# Reading a nanobody interface on ArcR

The surface this nanobody covered was a stretch of helices and neighbouring loops, with leucine, valine, methionine and aromatic side chains set among polar and charged ones. It belonged to the crp-type helix-turn-helix domain of ArcR, a transcriptional regulator from Staphylococcus aureus.

The target sequence: KFAKDRIIKLICHLCQTVGYDQDEFYEIKQFLTIQLMSDMAGISRETAGHIIHELKDEKLVVKDHKNWLVSKHL

The starting nanobody: QWQLVESGGGLVQAGGSLRLSCTASGFTDDIYFIGWYRQTAGNEREWVALITARGTIHYADSVKGRFTISRDNAKNTVYLQMNSLKPEDTAVYYCTAEAVSSSPDGWARYWGQGTPVTVSS

Co-folded model of the target and the binder:
Amino acid sequence: KFAKDRIIKLICHLCQTVGYDQDEFYEIKQFLTIQLMSDMAGISRETAGHIIHELKDEKLVVKDHKNWLVSKHL
Amino acid sequence: QWQLVESGGGLVQAGGSLRLSCTASGFTDDIYFIGWYRQTAGNEREWVALITARGTIHYADSVKGRFTISRDNAKNTVYLQMNSLKPEDTAVYYCTAEAVSSSPDGWARYWGQGTPVTVSS
Repeated sequence: KFAKDRIIKLICHLCQTVGYDQDEFYEIKQFLTIQLMSDMAGISRETAGHIIHELKDEKLVVKDHKNWLVSKHL
Repeated sequence: QWQLVESGGGLVQAGGSLRLSCTASGFTDDIYFIGWYRQTAGNEREWVALITARGTIHYADSVKGRFTISRDNAKNTVYLQMNSLKPEDTAVYYCTAEAVSSSPDGWARYWGQGTPVTVSS
């Protein structure tokens, strides 16, 4: 719960600072990895991976080709 | 007082090389990653490369195989070695860093002033 909120805040931060606004979603380049997310959020890589899997299941984020696509409803 | 200071830009012929430097100073806390973006007139900034605190390196497809990012921790400096330069690489190159911050979320994004690179035919 706390960890999921931290990952969501991190993704939103990156969308606003370096994301590309693609009208219906934000795009973040491939540099964003599970390991980097876990380091910045202060959680284990395993926990970050589970959270990202949940967000993908909810259709809030998707890895498309080399980039992350992030729903504006996140 | 934080600072990102870029150097190494200039004019070079196609096929040539340049090395950009970015020195970070005034950071008392850890940097999560440091890297490079570039921008041409009328366009959004384009990500080029970055290196994380763990040493993991990522490149944009357009520069992979031609550019090399590296870090000298003793000098707190990141380098971008740009080889086989093309006219399409002409841009202002910006150093950027994501660092620990006292802000409520704990993250802050920093940018350098930019260093121009011109690659002539």

All structures and outcomes were computed, with effects judged from interface scores rather than measured by experiment. Numbering ran sequentially along each chain and followed no antibody scheme. Each round altered the working design, the best nanobody so far, and was compared with it.

## 1. Position 54

Threonine in place of Arg54 gave a poorer predicted binder. This CDR2 arginine had rested against the target's Gln35 and Asp39, forming a salt bridge with the latter. Threonine, short and uncharged, made no lasting contact, so the loss of reach or charge probably mattered.

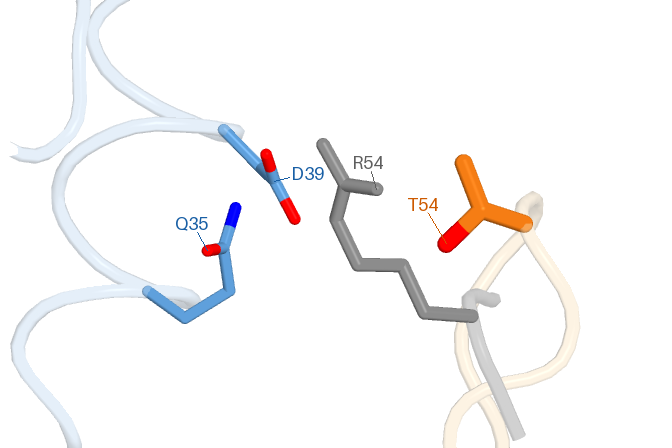
Threonine (new, orange) in place of Arg54 (old, gray), with the target's Gln35 and Asp39 in blue. Each close-up shows one of several predicted models, with close polar atoms joined by dashes; only those that persist from model to model count as bonds in the text.

## 2. Positions 32 and 54

Alanine in place of Tyr32, with tyrosine in place of Arg54, came out far behind in the prediction. Tyr32, in CDR1, had leaned on the target's Met40, and Arg54 had supplied the salt bridge. The variant could not be placed reliably on the target, leaving its contacts unknown.

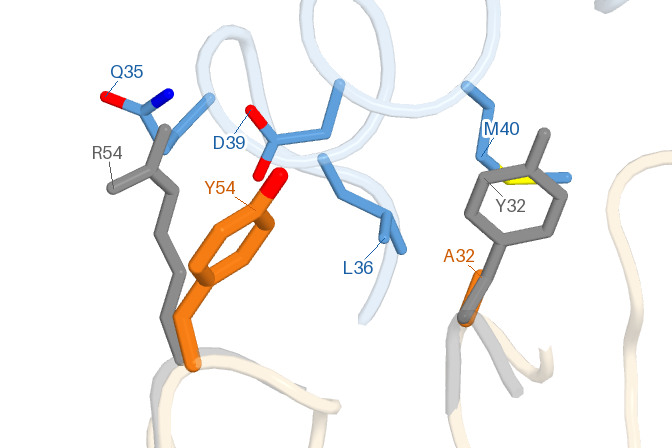
Alanine in place of Tyr32 and tyrosine in place of Arg54, overlaid on the earlier pose near target Gln35, Leu36, Asp39 and Met40.

## 3. Position 52

With isoleucine in place of Thr52, the nanobody was predicted to bind much worse. The CDR2 threonine had only grazed the target's Leu36, and the variant had no dependable binding arrangement. Extra bulk or the missing hydroxyl may have disturbed the loop, but that faint contact did not explain the loss.

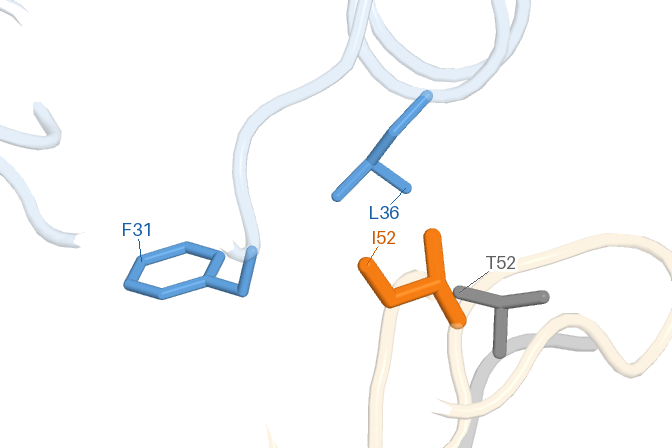
Isoleucine in place of Thr52, overlaid on the earlier pose near target Phe31 and Leu36.

## 4. Positions 50 and 54

Isoleucine in place of Leu50, together with tyrosine in place of Arg54, was inferior by the score. In CDR2, isoleucine kept leucine's contact with the target's Phe31, while tyrosine touched target Asp39 without a salt bridge. A new contact between binder Asp105 and target Lys9 evidently did not compensate.

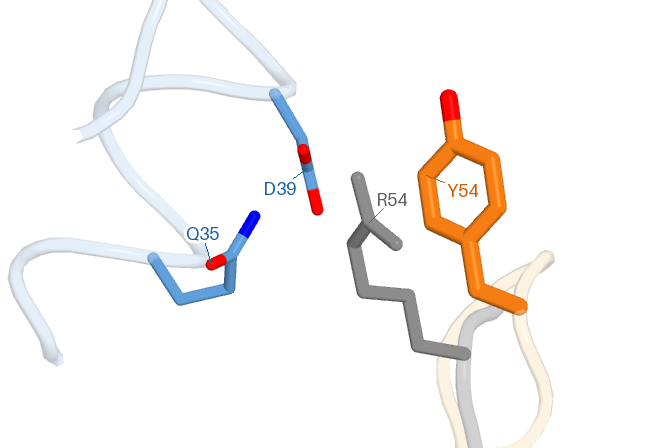
Tyrosine in place of Arg54, beside target Gln35 and Asp39.

## 5. Positions 58 and 98

A variant with serine in place of His58 and tyrosine in place of Glu98 was expected to be a much weaker binder. His58, in CDR2, had lain against the target's Phe31. Glu98, in CDR3, had hydrogen-bonded to target His13 and touched Met40. No trustworthy complex emerged, and the two effects could not be separated.

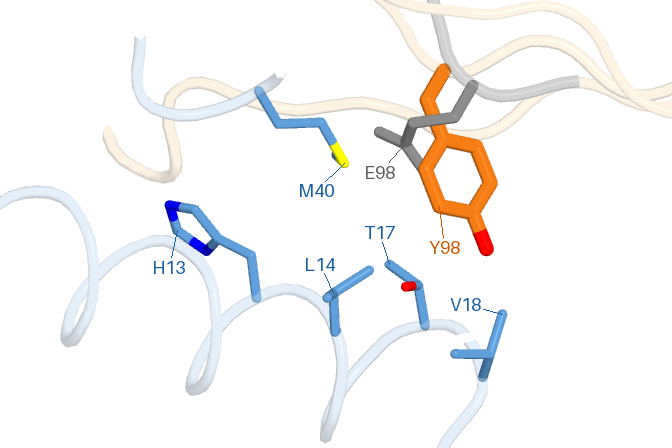
Tyrosine in place of Glu98, among target His13, Leu14, Thr17, Val18 and Met40.

## 6. Positions 32 and 33

Glycine in place of Tyr32 and leucine in place of Phe33 made a far poorer predicted binder. Both CDR1 rings had covered the target's Met40, with Phe33 also reaching its Leu36. Removing them plausibly stripped away a hydrophobic cover, although the variant's placement was too uncertain to show it.

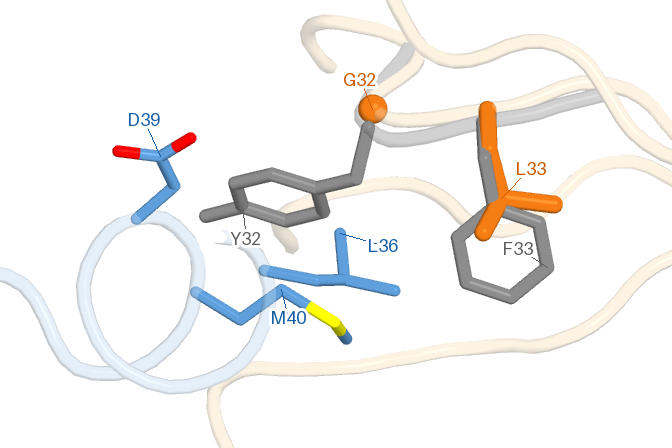
Glycine in place of Tyr32 and leucine in place of Phe33, overlaid on the earlier pose near target Leu36, Asp39 and Met40.

## 7. Position 54

Tyrosine in place of Arg54, this time alone, came out behind in the prediction. The ring reached the target's Asp39, but the salt bridge and the contact with its Gln35 were gone. Small and large neutral residues had now both fallen short, suggesting that the positive charge counted.

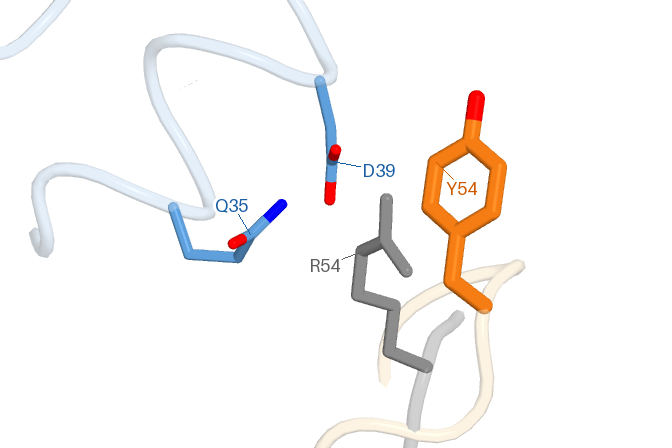
Tyrosine in place of Arg54, with target Gln35 and Asp39.

## 8. Position 32

Valine in place of Tyr32 was predicted to bind about equally well and was not kept. Valine still met the target's Met40, so a ring seemed dispensable here. Other contacts shifted both ways: binder Thr56 gained a hydrogen bond to target Asp39, for example, while binder Asp105 lost its backbone bond to target Arg6.

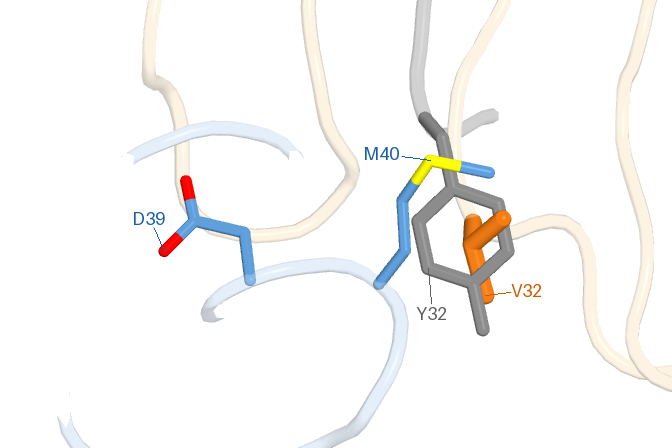
Valine in place of Tyr32, beside target Asp39 and Met40.

## 9. Position 59

Tryptophan in place of Tyr59 finished roughly level by the score, so the starting nanobody remained the working design. The CDR2 tyrosine had made a backbone hydrogen bond to the target's Gln30, whereas tryptophan merely brushed that residue and Lys66. That bond apparently contributed little.

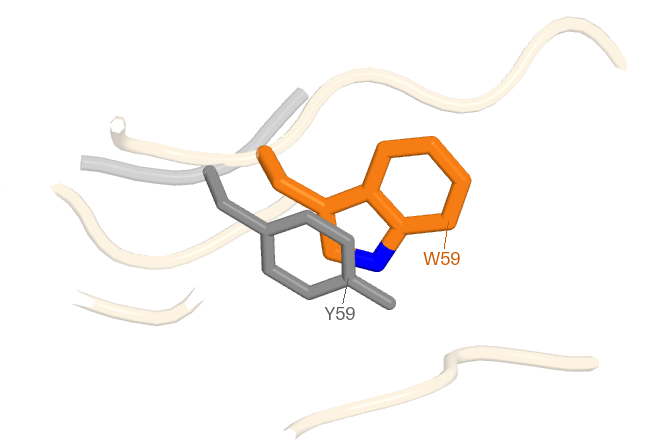
Tryptophan in place of Tyr59, with no target residue near enough to draw.

## 10. Position 98

Arginine in place of Glu98 was far inferior by the score. Glutamate had hydrogen-bonded to the target's His13, but the variant found no convincing position. A longer, positive side chain may have been a poor match for a target helix already carrying Arg6 and Lys9.

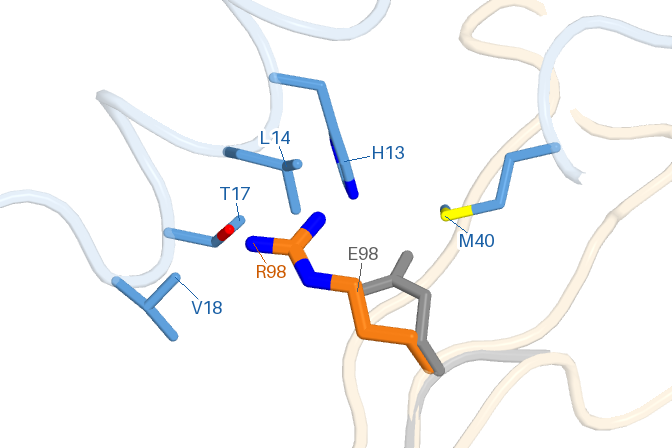
Arginine in place of Glu98, overlaid on the earlier pose near target His13, Leu14, Thr17, Val18 and Met40.

## 11. Positions 29 and 32

Glycine in place of Asp29, with phenylalanine in place of Tyr32, produced a better predicted binder, and both CDR1 substitutions entered the working design. Position 29 had no persistent target contact before or after, and phenylalanine lay on the target's Met40 as tyrosine had. Some packing was actually lost, including that of binder Phe33 on the same methionine. The contacts did not explain the gain, and neither substitution could be credited alone.

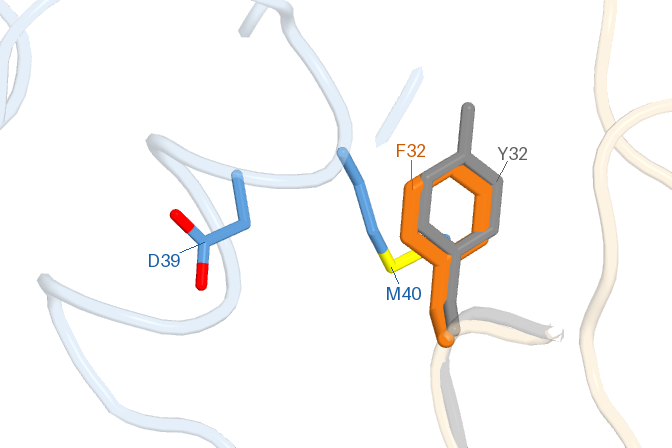
Phenylalanine in place of Tyr32, beside target Asp39 and Met40.

## 12. Position 105

Serine in place of Asp105 came out ahead in the prediction and was carried forward. The CDR3 aspartate had made a backbone hydrogen bond to the target's Arg6, while serine only skimmed that residue and His13. Elsewhere, target Gln30 traded its bond with binder Tyr59 for contacts with binder Phe33 and Tyr37, and binder Glu44 returned to target Tyr20. The benefit may therefore have been indirect.

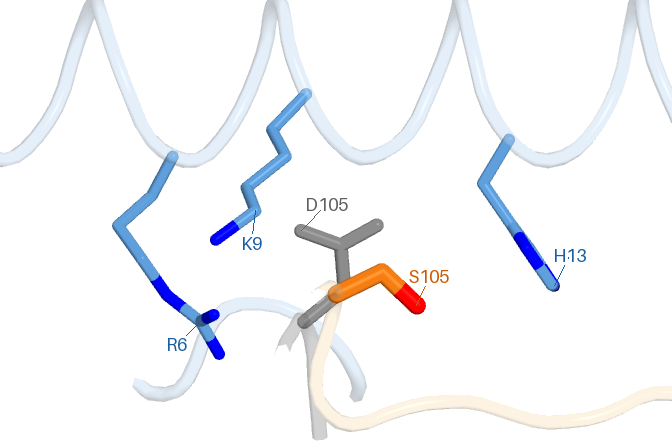
Serine in place of Asp105, near target Arg6, Lys9 and His13.

## 13. Position 109

With tyrosine in place of Arg109, the design was expected to be a far weaker binder. In the working design, this CDR3 arginine touched the target's Thr17 and hydrogen-bonded to its Gln30. Tyrosine instead met target Lys9 and His13 and bonded to the backbone of Leu10. The whole nanobody sat differently, so these contacts probably came at the expense of a better arrangement.

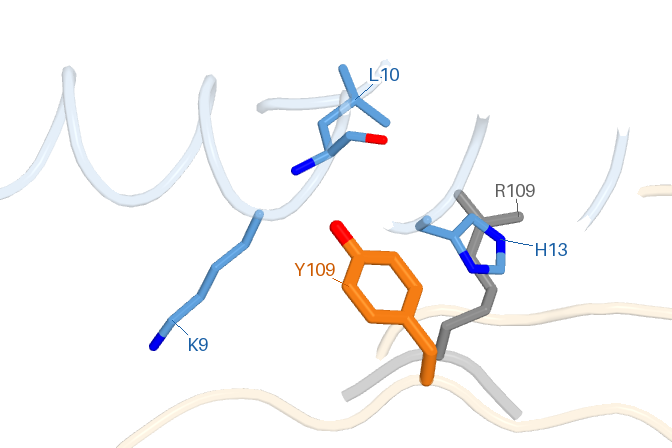
Tyrosine in place of Arg109, with the old binder overlaid on the new pose near target Lys9, Leu10 and His13.

## 14. Position 107

Valine in place of Trp107 fell far behind in the prediction. This CDR3 tryptophan had spanned the target's Arg6, Lys9, Leu10, His13 and Met40, and hydrogen-bonded to the Met40 backbone. Valine offered neither the broad surface nor a side-chain donor, a likely reason that no reliable complex was obtained.

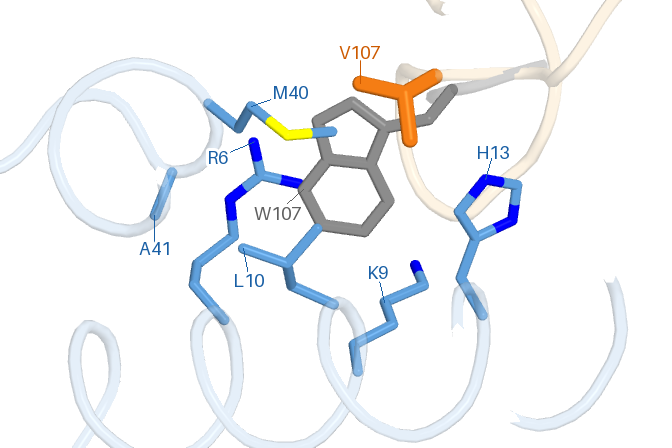
Valine in place of Trp107, overlaid on the earlier pose among target Arg6, Lys9, Leu10, His13, Met40 and Ala41.

## 15. Position 98

Glutamine in place of Glu98 yielded a much poorer predicted binder. It preserved the hydrogen bond to the target's His13 and the contact with Met40, but no longer packed against the histidine. The binder's framework residues Tyr37 and Trp111 also lost their packing on target Val18. With side-chain size nearly unchanged, the result pointed to a role for the negative charge.

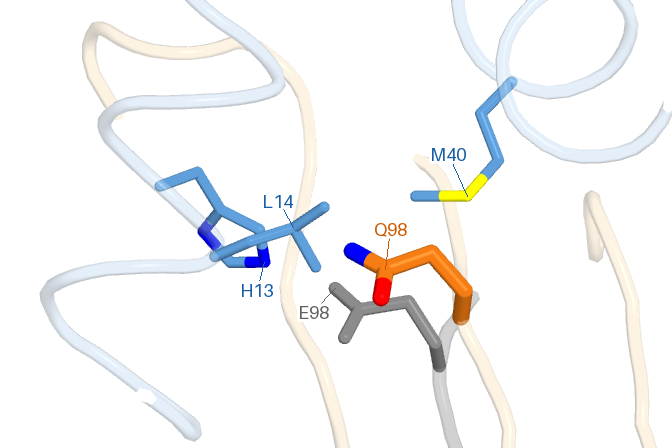
Glutamine in place of Glu98, beside target His13, Leu14 and Met40.

## 16. Position 109

The variant with glycine in place of Arg109 was predicted to bind better and became the working design. Glycine gave up arginine's contacts with the target's Thr17 and Gln30 and scarcely reached His13. Meanwhile binder Phe33 left target Gln30 for Leu14, Val18 and Met40, although binder Phe32 and Tyr37 each lost a contact. Removing bulk may have let the Phe33 ring settle onto hydrophobic surface, which would also fit tyrosine's poor showing at 109.

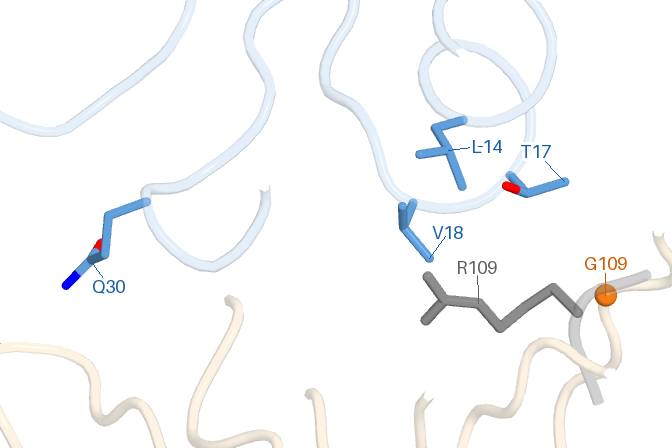
Glycine in place of Arg109, with target Leu14, Thr17, Val18 and Gln30.

## 17. Position 105

Valine in place of Ser105 was greatly inferior by the score. In the current working design, serine made a backbone hydrogen bond to the target's Arg6. Valine held no stable contact, and the nanobody adopted a different placement. Its branched, nonpolar side chain may have suited this loop less than serine or aspartate did.

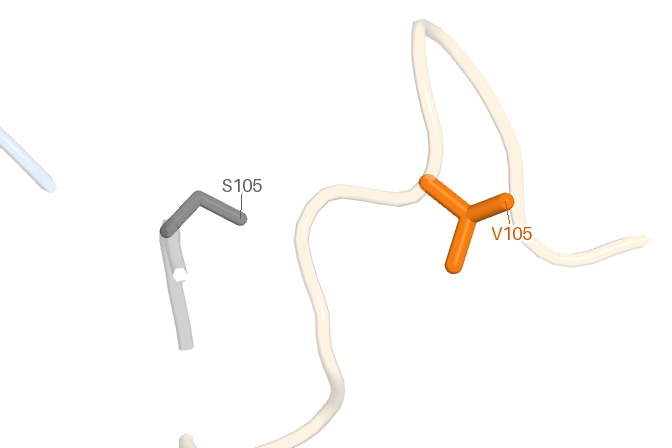
Valine in place of Ser105, with the old binder overlaid on the new pose and no target residue near enough to draw.

## 18. Positions 58 and 107

Glutamate in place of His58, with phenylalanine in place of Trp107, was expected to make a much weaker binder. Glutamate stayed against the target's Phe31 and added a hydrogen bond to its Gln30. Phenylalanine retained most of tryptophan's neighbours but lost target Lys9 and the bond to the Met40 backbone. This echoed round 14, though either substitution could have contributed.

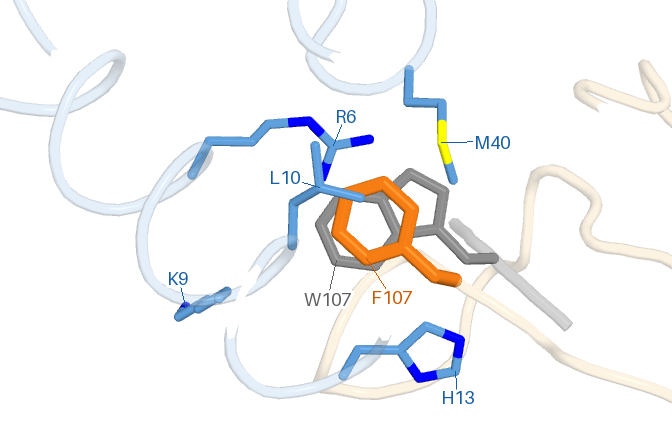
Phenylalanine in place of Trp107, among target Arg6, Lys9, Leu10, His13 and Met40.

## 19. Positions 58 and 98

Serine in place of His58 and tyrosine in place of Glu98, now on the updated working design, again came out far behind in the prediction. Serine still touched the target's Phe31. Tyrosine hydrogen-bonded to target His13 and Thr17 and also reached Leu14, Val18 and Met40. However, binder Phe33 lost target Val18, and binder Trp111 lost its bond to the target's Thr17 backbone. Lost charge or crowding may have outweighed the added contacts, although serine's share remained unknown.

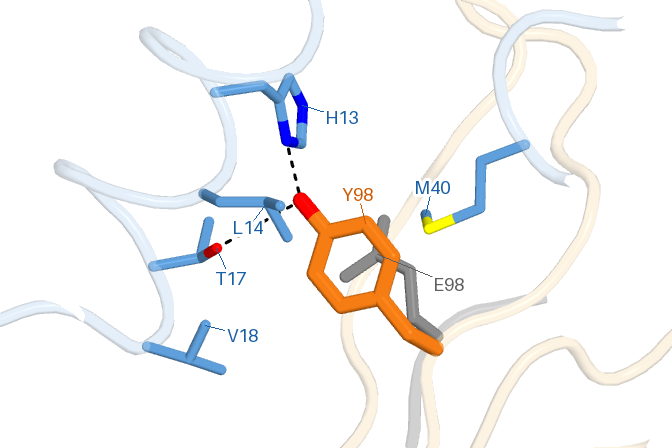
Tyrosine in place of Glu98, with target His13, Leu14, Thr17, Val18 and Met40.

## What the predictions favored

The best design overall came from round 16. It carried Gly29, Phe32, Ser105 and Gly109, and was a far better predicted binder than the start, with a confidently modelled interface.

Its sequence: QWQLVESGGGLVQAGGSLRLSCTASGFTGDIFFIGWYRQTAGNEREWVALITARGTIHYADSVKGRFTISRDNAKNTVYLQMNSLKPEDTAVYYCTAEAVSSSPSGWAGYWGQGTPVTVSS

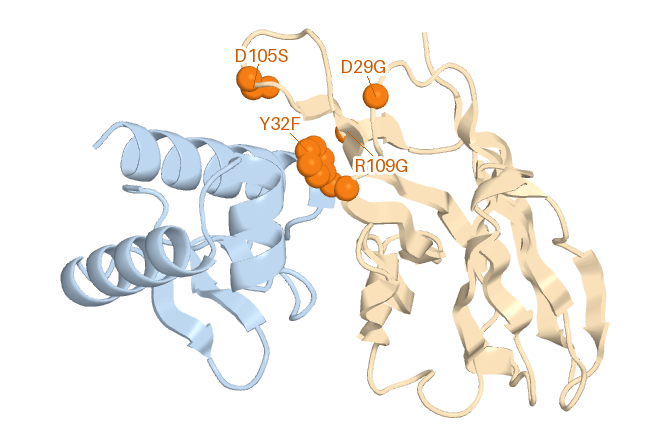
The final complex, with the target pale blue, the binder pale orange and side chains differing from the start as orange spheres.

In CDR3, the predictions favored tryptophan at 107, spanning the target's Arg6-to-His13 stretch and Met40, and negatively charged glutamate at 98, beside target His13. In CDR1, they favored hydrophobic cover, with Phe33 over target Leu14, Val18, Leu36 and Met40, and a more tolerant position 32 alongside. In CDR2, they preferred arginine at 54 opposite target Asp39, and threonine over isoleucine at 52. The binder's Leu50, His58 and framework Trp47 completed the modelled interface around target Phe31, though none was tested alone.

Beside these anchors, the predictions favored small residues: serine at 105 and glycine at 109. They argued against neutralizing 54 or 98, reversing the charge at 98, shrinking 107, removing both CDR1 rings together, or putting valine at 105 or a bulky side chain at 109.